# Mutating an antibody against a bacterial GIY-YIG domain-containing protein

The surface covered by the binder, an antibody Fv, spans several strands, their neighbouring loops and two helical patches of a bacterial GIY-YIG domain-containing protein. All structures here are computed, and every gain, loss or tie is likewise an estimate rather than a measurement.

Target: MKRRSDRNYVLYSVTCSDTGDFYIGLTVATGRAFLRSVKVRWQKHVSRAYRENKAWAFCDFLRNNADADFRYEVIEVIRGRKNAYQRERELIAEFEPTLNTF

Starting design: VH: DVQLQESGPGLVKPSQSLSLTCSVTGYSITKRYPWNWIRQFPGNKLEWMGYIRHFDFTGYNPSLKNRVSITRDTSKNQFFLKLNSVTAEDTARYYCTRLNKEDGYWGQGTLVTVSA VL: DIVMTQSQKFMSTSVGDRVSITCKASQNINNYLAWYQQKPGQSPKLLIYSASNRYTGVPDRFTGSGSGTDFTLTINNMKSEDLADYFCQQQRKAPLTFGAGTKLELK

HC and LC mark the binder's heavy and light chains, each numbered sequentially rather than by an antibody scheme. The starting design is the first running best.

Trial 1. What happens with HC R32S in CDR-H1 and HC F55W in CDR-H2? Result: predicted affinity decreases sharply. HC Arg32 lay against target Glu96 and Thr98 and shared a main-chain hydrogen bond with target Phe95, while HC Phe55 touched target Ile75 and Phe95. Serine may be too short or tryptophan too bulky, but the mutant has no reliable pose to distinguish these explanations.

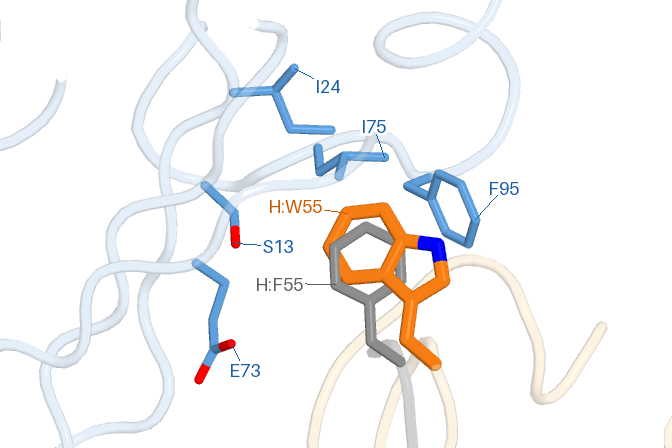
HC F55W near target Ile75 and Phe95, with the old side chain gray, the new one orange and target residues blue. These views use one predicted model apiece and draw its polar contacts as dashes; the text follows the consensus of the predictions, so the two can differ.

Trial 2. How do HC T30S, R53L and K101I fare together? Result: they are predicted to be tolerated, and the running best stays. HC Ser30, like threonine, only grazes target Glu94 and Phe95. HC Leu53 largely gives up arginine's contact with target Thr15 but removes a positive charge near target Arg71, effects that may cancel. HC Ile101, in CDR-H3, merely brushes target Asp21.

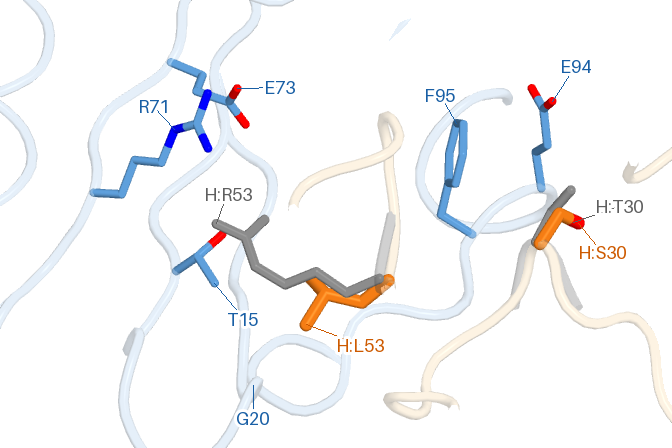
HC R53L and T30S with target Thr15, Arg71, Glu94 and Phe95.

Trial 3. What follows from HC R32T with HC K101Y? Result: the pair comes out far behind in the prediction, and its pose is uncertain. HC Lys101 had no stable contact to lose, so suspicion falls on shortening HC Arg32 beside the target's Glu96–Thr98 loop, although the added tyrosine could also interfere.

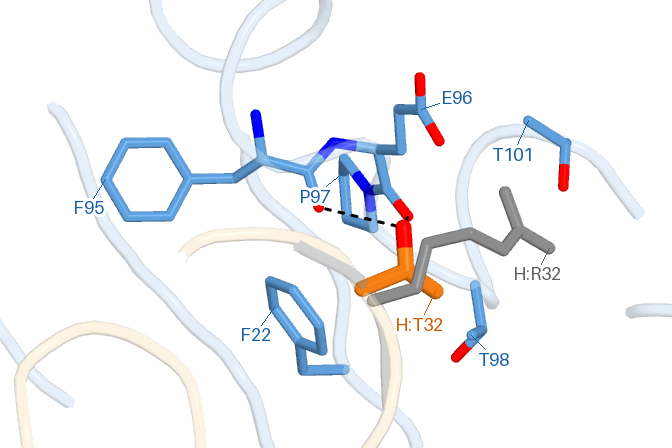
HC R32T beside target Phe95, Glu96 and Thr98.

Trial 4. How does HC R32L do alongside LC Q91L in CDR-L3? Result: the combination is predicted to be severely damaging, leaving no dependable model of the complex. LC Gln91 only skimmed target Thr19. Leucine at HC 32 keeps some aliphatic bulk but lacks arginine's reach and polar tip, which the target loop may need.

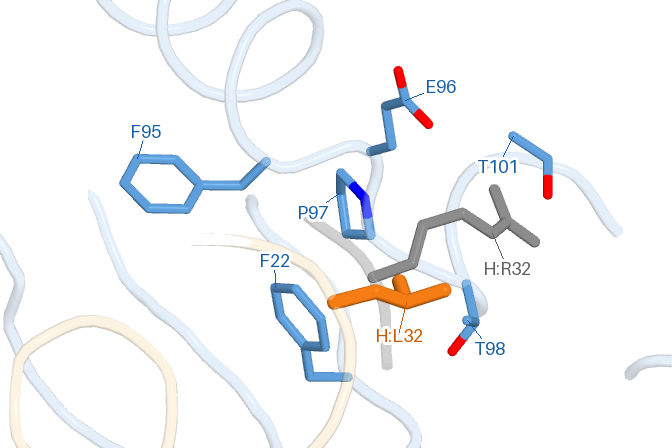
HC R32L beside target Phe95, Glu96 and Thr98.

Trial 5. What is the effect of HC T30W with HC F55L? Result: predicted affinity increases greatly, making this the running best. Where threonine hardly reached, HC Trp30 rests on target Glu94 and Phe95 and hydrogen-bonds to Glu94. HC Leu55 retains phenylalanine's contacts with target Ile75 and Phe95, and HC His54 gains a hydrogen bond to target Ser13. Covering the helix end with a large ring plausibly helps, though neither mutation is tested alone.

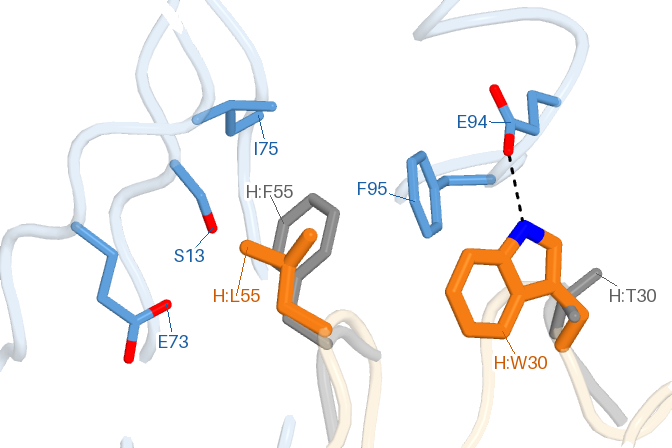
HC F55L and T30W with target Ile75, Glu94 and Phe95.

Trial 6. Where do HC K31Y and H54L leave the design? Result: it is far inferior by the score, with no trustworthy pose. HC Lys31 formed a salt bridge with target Glu96 and hydrogen-bonded to the backbone of target Ala93 and Glu94, where a positive charge suits the helix end. HC His54 bonded to target Ser13 and Thr15. Tyrosine removes the charge and leucine cannot replace those bonds, so either could be responsible.

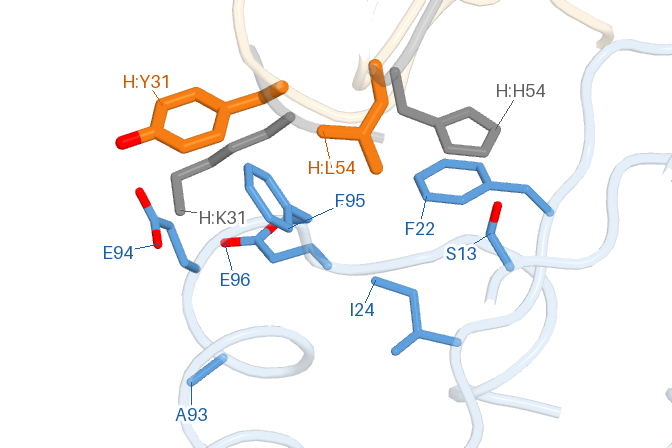
HC H54L and K31Y with target Ser13, Phe22, Ala93, Glu94 and Glu96.

Trial 7. What comes of HC R53K with LC L96I? Result: they are predicted to destabilize the complex strongly, and no pose is convincing. In the running best, HC Arg53 hydrogen-bonds to target Thr15 and pairs with target Glu73, while LC Leu96 scarcely meets target Asp18. Lysine may fit differently, but leucine at HC 53 was tolerated earlier, so the contacts do not explain so large a loss.

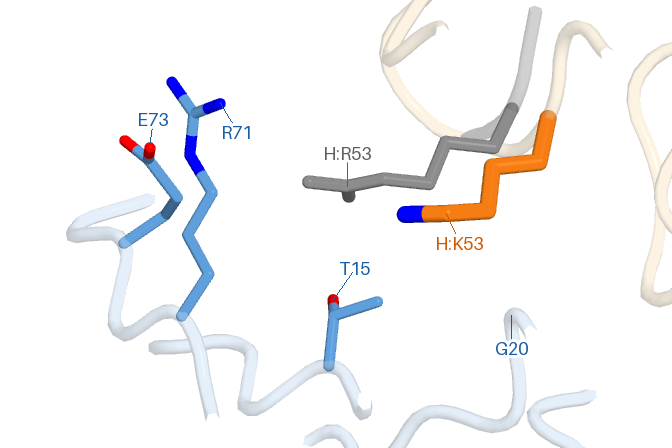
HC R53K near target Thr15, Arg71 and Glu73.

Trial 8. What does HC K101R do alone? Result: predicted affinity is essentially unchanged, and the mutation is not kept. Arginine makes a salt bridge with target Asp21 where lysine had no lasting contact. Such a pair may barely repay the cost of displacing water and restraining a flexible side chain.

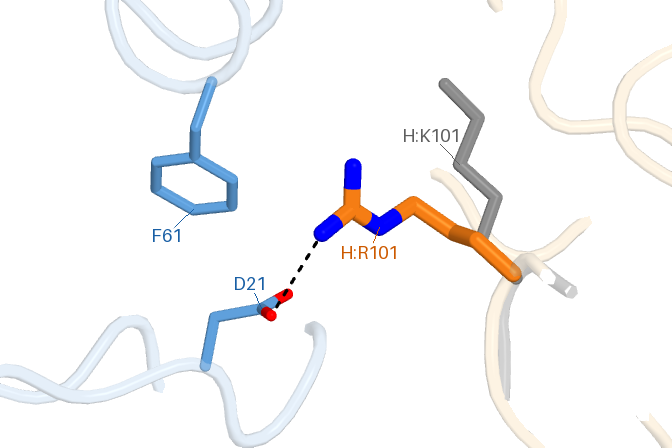
HC K101R with target Asp21 and Phe61.

Trial 9. And HC G59R, in CDR-H2? Result: it is predicted to be advantageous and joins the running best. Glycine made no regular contact, whereas arginine lies along target Ser17, hydrogen-bonds to its side chain and backbone, and forms a salt bridge with target Asp18. LC Lys93 also pairs with target Asp67, while HC Leu55 leaves target Ile75. This gain belongs to one mutation, probably because arginine complements both the shape and the charge of the loop.

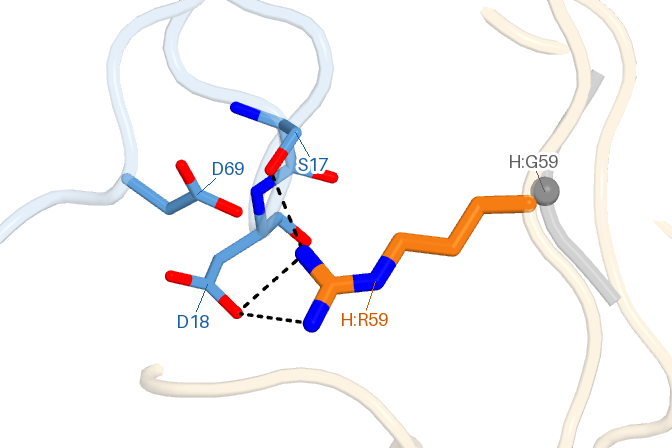
HC G59R with target Ser17, Asp18 and Asp69.

Trial 10. How does the complex respond to HC R32Y, P34Y and H54F? Result: predicted affinity decreases steeply, and the binder cannot be placed with confidence. HC Arg32 had engaged target Phe95 through Thr98, HC Pro34 lightly met target Thr19 and Gly20, and HC His54 sat against target Thr15, Phe22 and Phe95. The new rings may crowd the interface as well as removing polar groups.

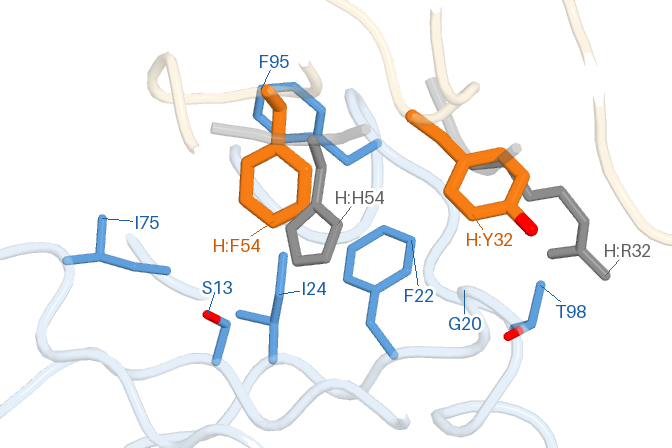
HC R32Y and H54F with target Ser13, Phe22, Phe95 and Thr98.

Trial 11. What about HC L55Q with HC F57K? Result: this design falls far behind in the prediction, with an unresolved pose. HC Leu55 covered target Phe95, and HC Phe57 leaned on target Glu73. Lysine might pair with that glutamate, but target Arg71 is also nearby. Losing nonpolar cover over this region is a plausible cause.

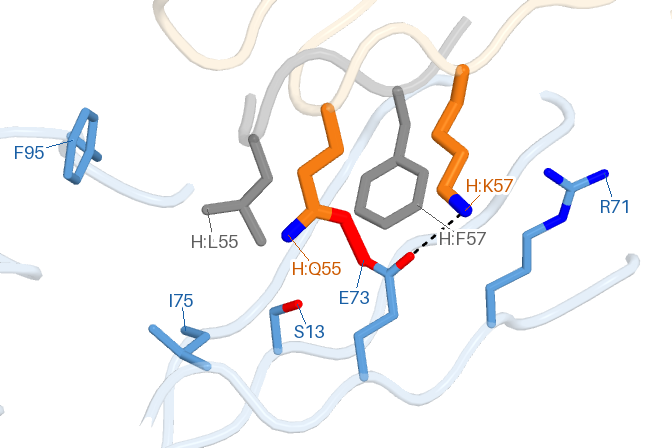
HC L55Q and F57K with target Arg71, Glu73, Ile75 and Phe95.

Trial 12. What happens when HC R32H and R59S accompany LC N30S in CDR-L1? Result: the set is predicted to be highly damaging and yields no credible pose. Shorter side chains replace HC Arg32 at target Glu96 and Thr98, HC Arg59 at target Ser17 and Asp18, and LC Asn30, which hydrogen-bonded to target Asn64. The blame cannot be divided, though trial 9 suggests that losing HC Arg59 contributes.

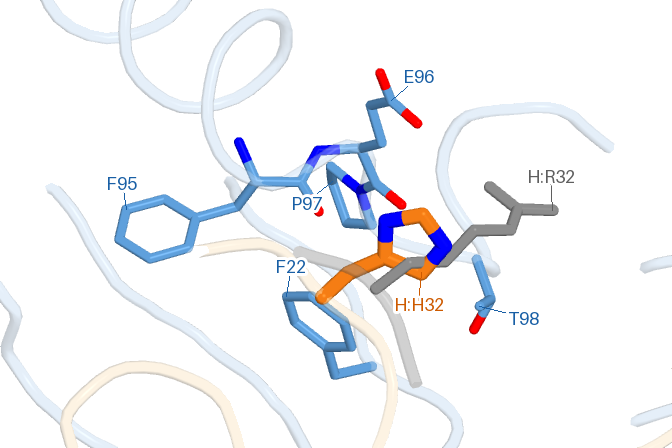
HC R32H beside target Phe95, Glu96 and Thr98.

Trial 13. How do HC H54P, LC N30R and LC R92Q compare? Result: they are predicted to stabilize the complex, and all enter the running best. HC Pro54 gives up histidine's hydrogen bonds but still contacts target Phe22 and Phe95, so those bonds appear dispensable. LC Arg30 lies against target Asn64, keeping the bond to its backbone. LC Gln92 trades a salt bridge with target Asp67 for a hydrogen bond to target Asn65. Elsewhere, HC Arg32 bonds to target Thr101 and HC Tyr51 to target Gly20, while HC Trp30 loses its bond to target Glu94. A better overall fit seems likely, with no single mutation isolated.

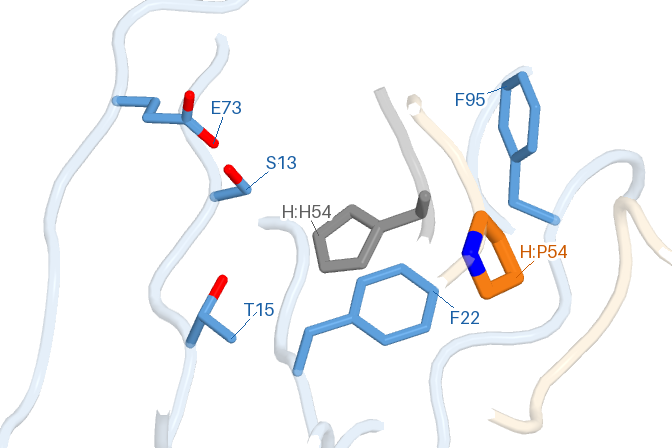
HC H54P with target Ser13, Thr15, Phe22 and Phe95.

Trial 14. What do HC F57I and LC R30K bring? Result: the design is inferior by the score. HC Phe57 spanned target Thr15, Ser17 and Arg71, whereas isoleucine rests on target Glu73 instead. LC Lys30 only grazes target Arg63 and Asn64, losing arginine's backbone hydrogen bond. Preserving hydrophobicity and charge apparently does not make up for changing these shapes.

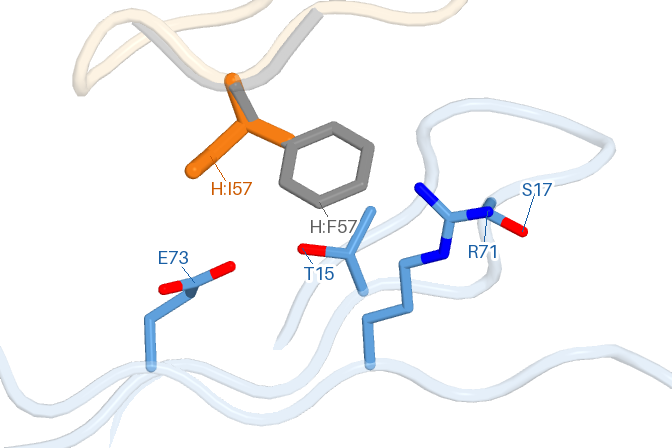
HC F57I with target Thr15, Ser17, Arg71 and Glu73.

Trial 15. What is the outcome of HC R53F with LC Y32V? Result: predicted affinity decreases, and neither is kept. HC Phe53 settles against target Thr15, Ser17 and Gly20 but forfeits arginine's hydrogen bond to Thr15 and salt bridge with target Glu73. LC Val32 loses tyrosine's contact with target Asn64 and hydrogen bond to target Asn65. The new packing seems insufficient to offset these losses.

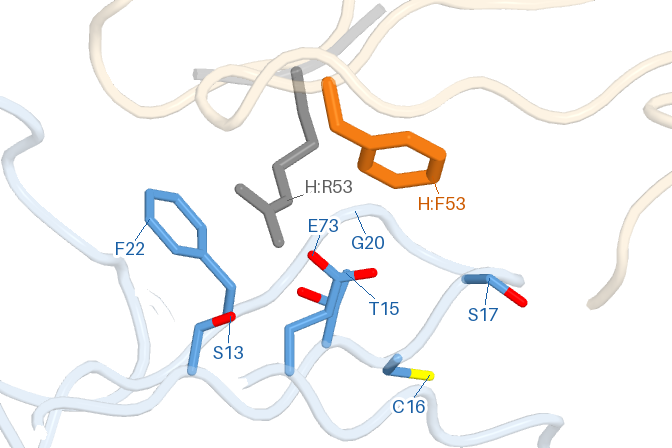
HC R53F with target Thr15, Ser17, Gly20 and Glu73.

The overall best comes from trial 13 and carries HC T30W, H54P, F55L and G59R with LC N30R and R92Q. Its modelled interface is confident, and it comes out far ahead of the start in the prediction.

Final design: VH: DVQLQESGPGLVKPSQSLSLTCSVTGYSIWKRYPWNWIRQFPGNKLEWMGYIRPLDFTRYNPSLKNRVSITRDTSKNQFFLKLNSVTAEDTARYYCTRLNKEDGYWGQGTLVTVSA VL: DIVMTQSQKFMSTSVGDRVSITCKASQNIRNYLAWYQQKPGQSPKLLIYSASNRYTGVPDRFTGSGSGTDFTLTINNMKSEDLADYFCQQQQKAPLTFGAGTKLELK

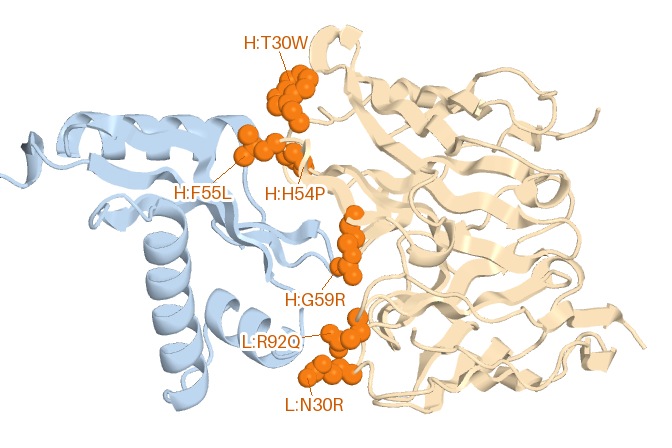
The whole final complex, with the target pale blue, the binder pale orange and side chains that differ from the start as orange spheres.

The predictions favor nonpolar cover around target Phe22, Ile24 and Phe95, supplied by a large ring at HC 30, proline at HC 54 and leucine at HC 55, with phenylalanine at HC 57 over the adjacent strands. Around this patch they favor long, positive side chains: HC Lys31 and Arg32 at the target's helix end and following loop, HC Arg53 toward target Glu73, and HC Arg59 at target Ser17 and Asp18. HC Tyr51 and LC Lys93 and Ala94 also hold that last loop, while target Asn64 and Asn65 suit hydrogen-bonding partners such as LC Arg30, Tyr32 and Gln92.

They chiefly disfavor replacing HC Arg32, since every design that did so fell far behind, although always with other mutations. Bulky replacements at HC 54, polar ones at HC 55 and 57, and smaller side chains at LC 30 and 32 also look risky, with the same caveat. Adding a salt bridge from HC 101 offers no clear predicted benefit.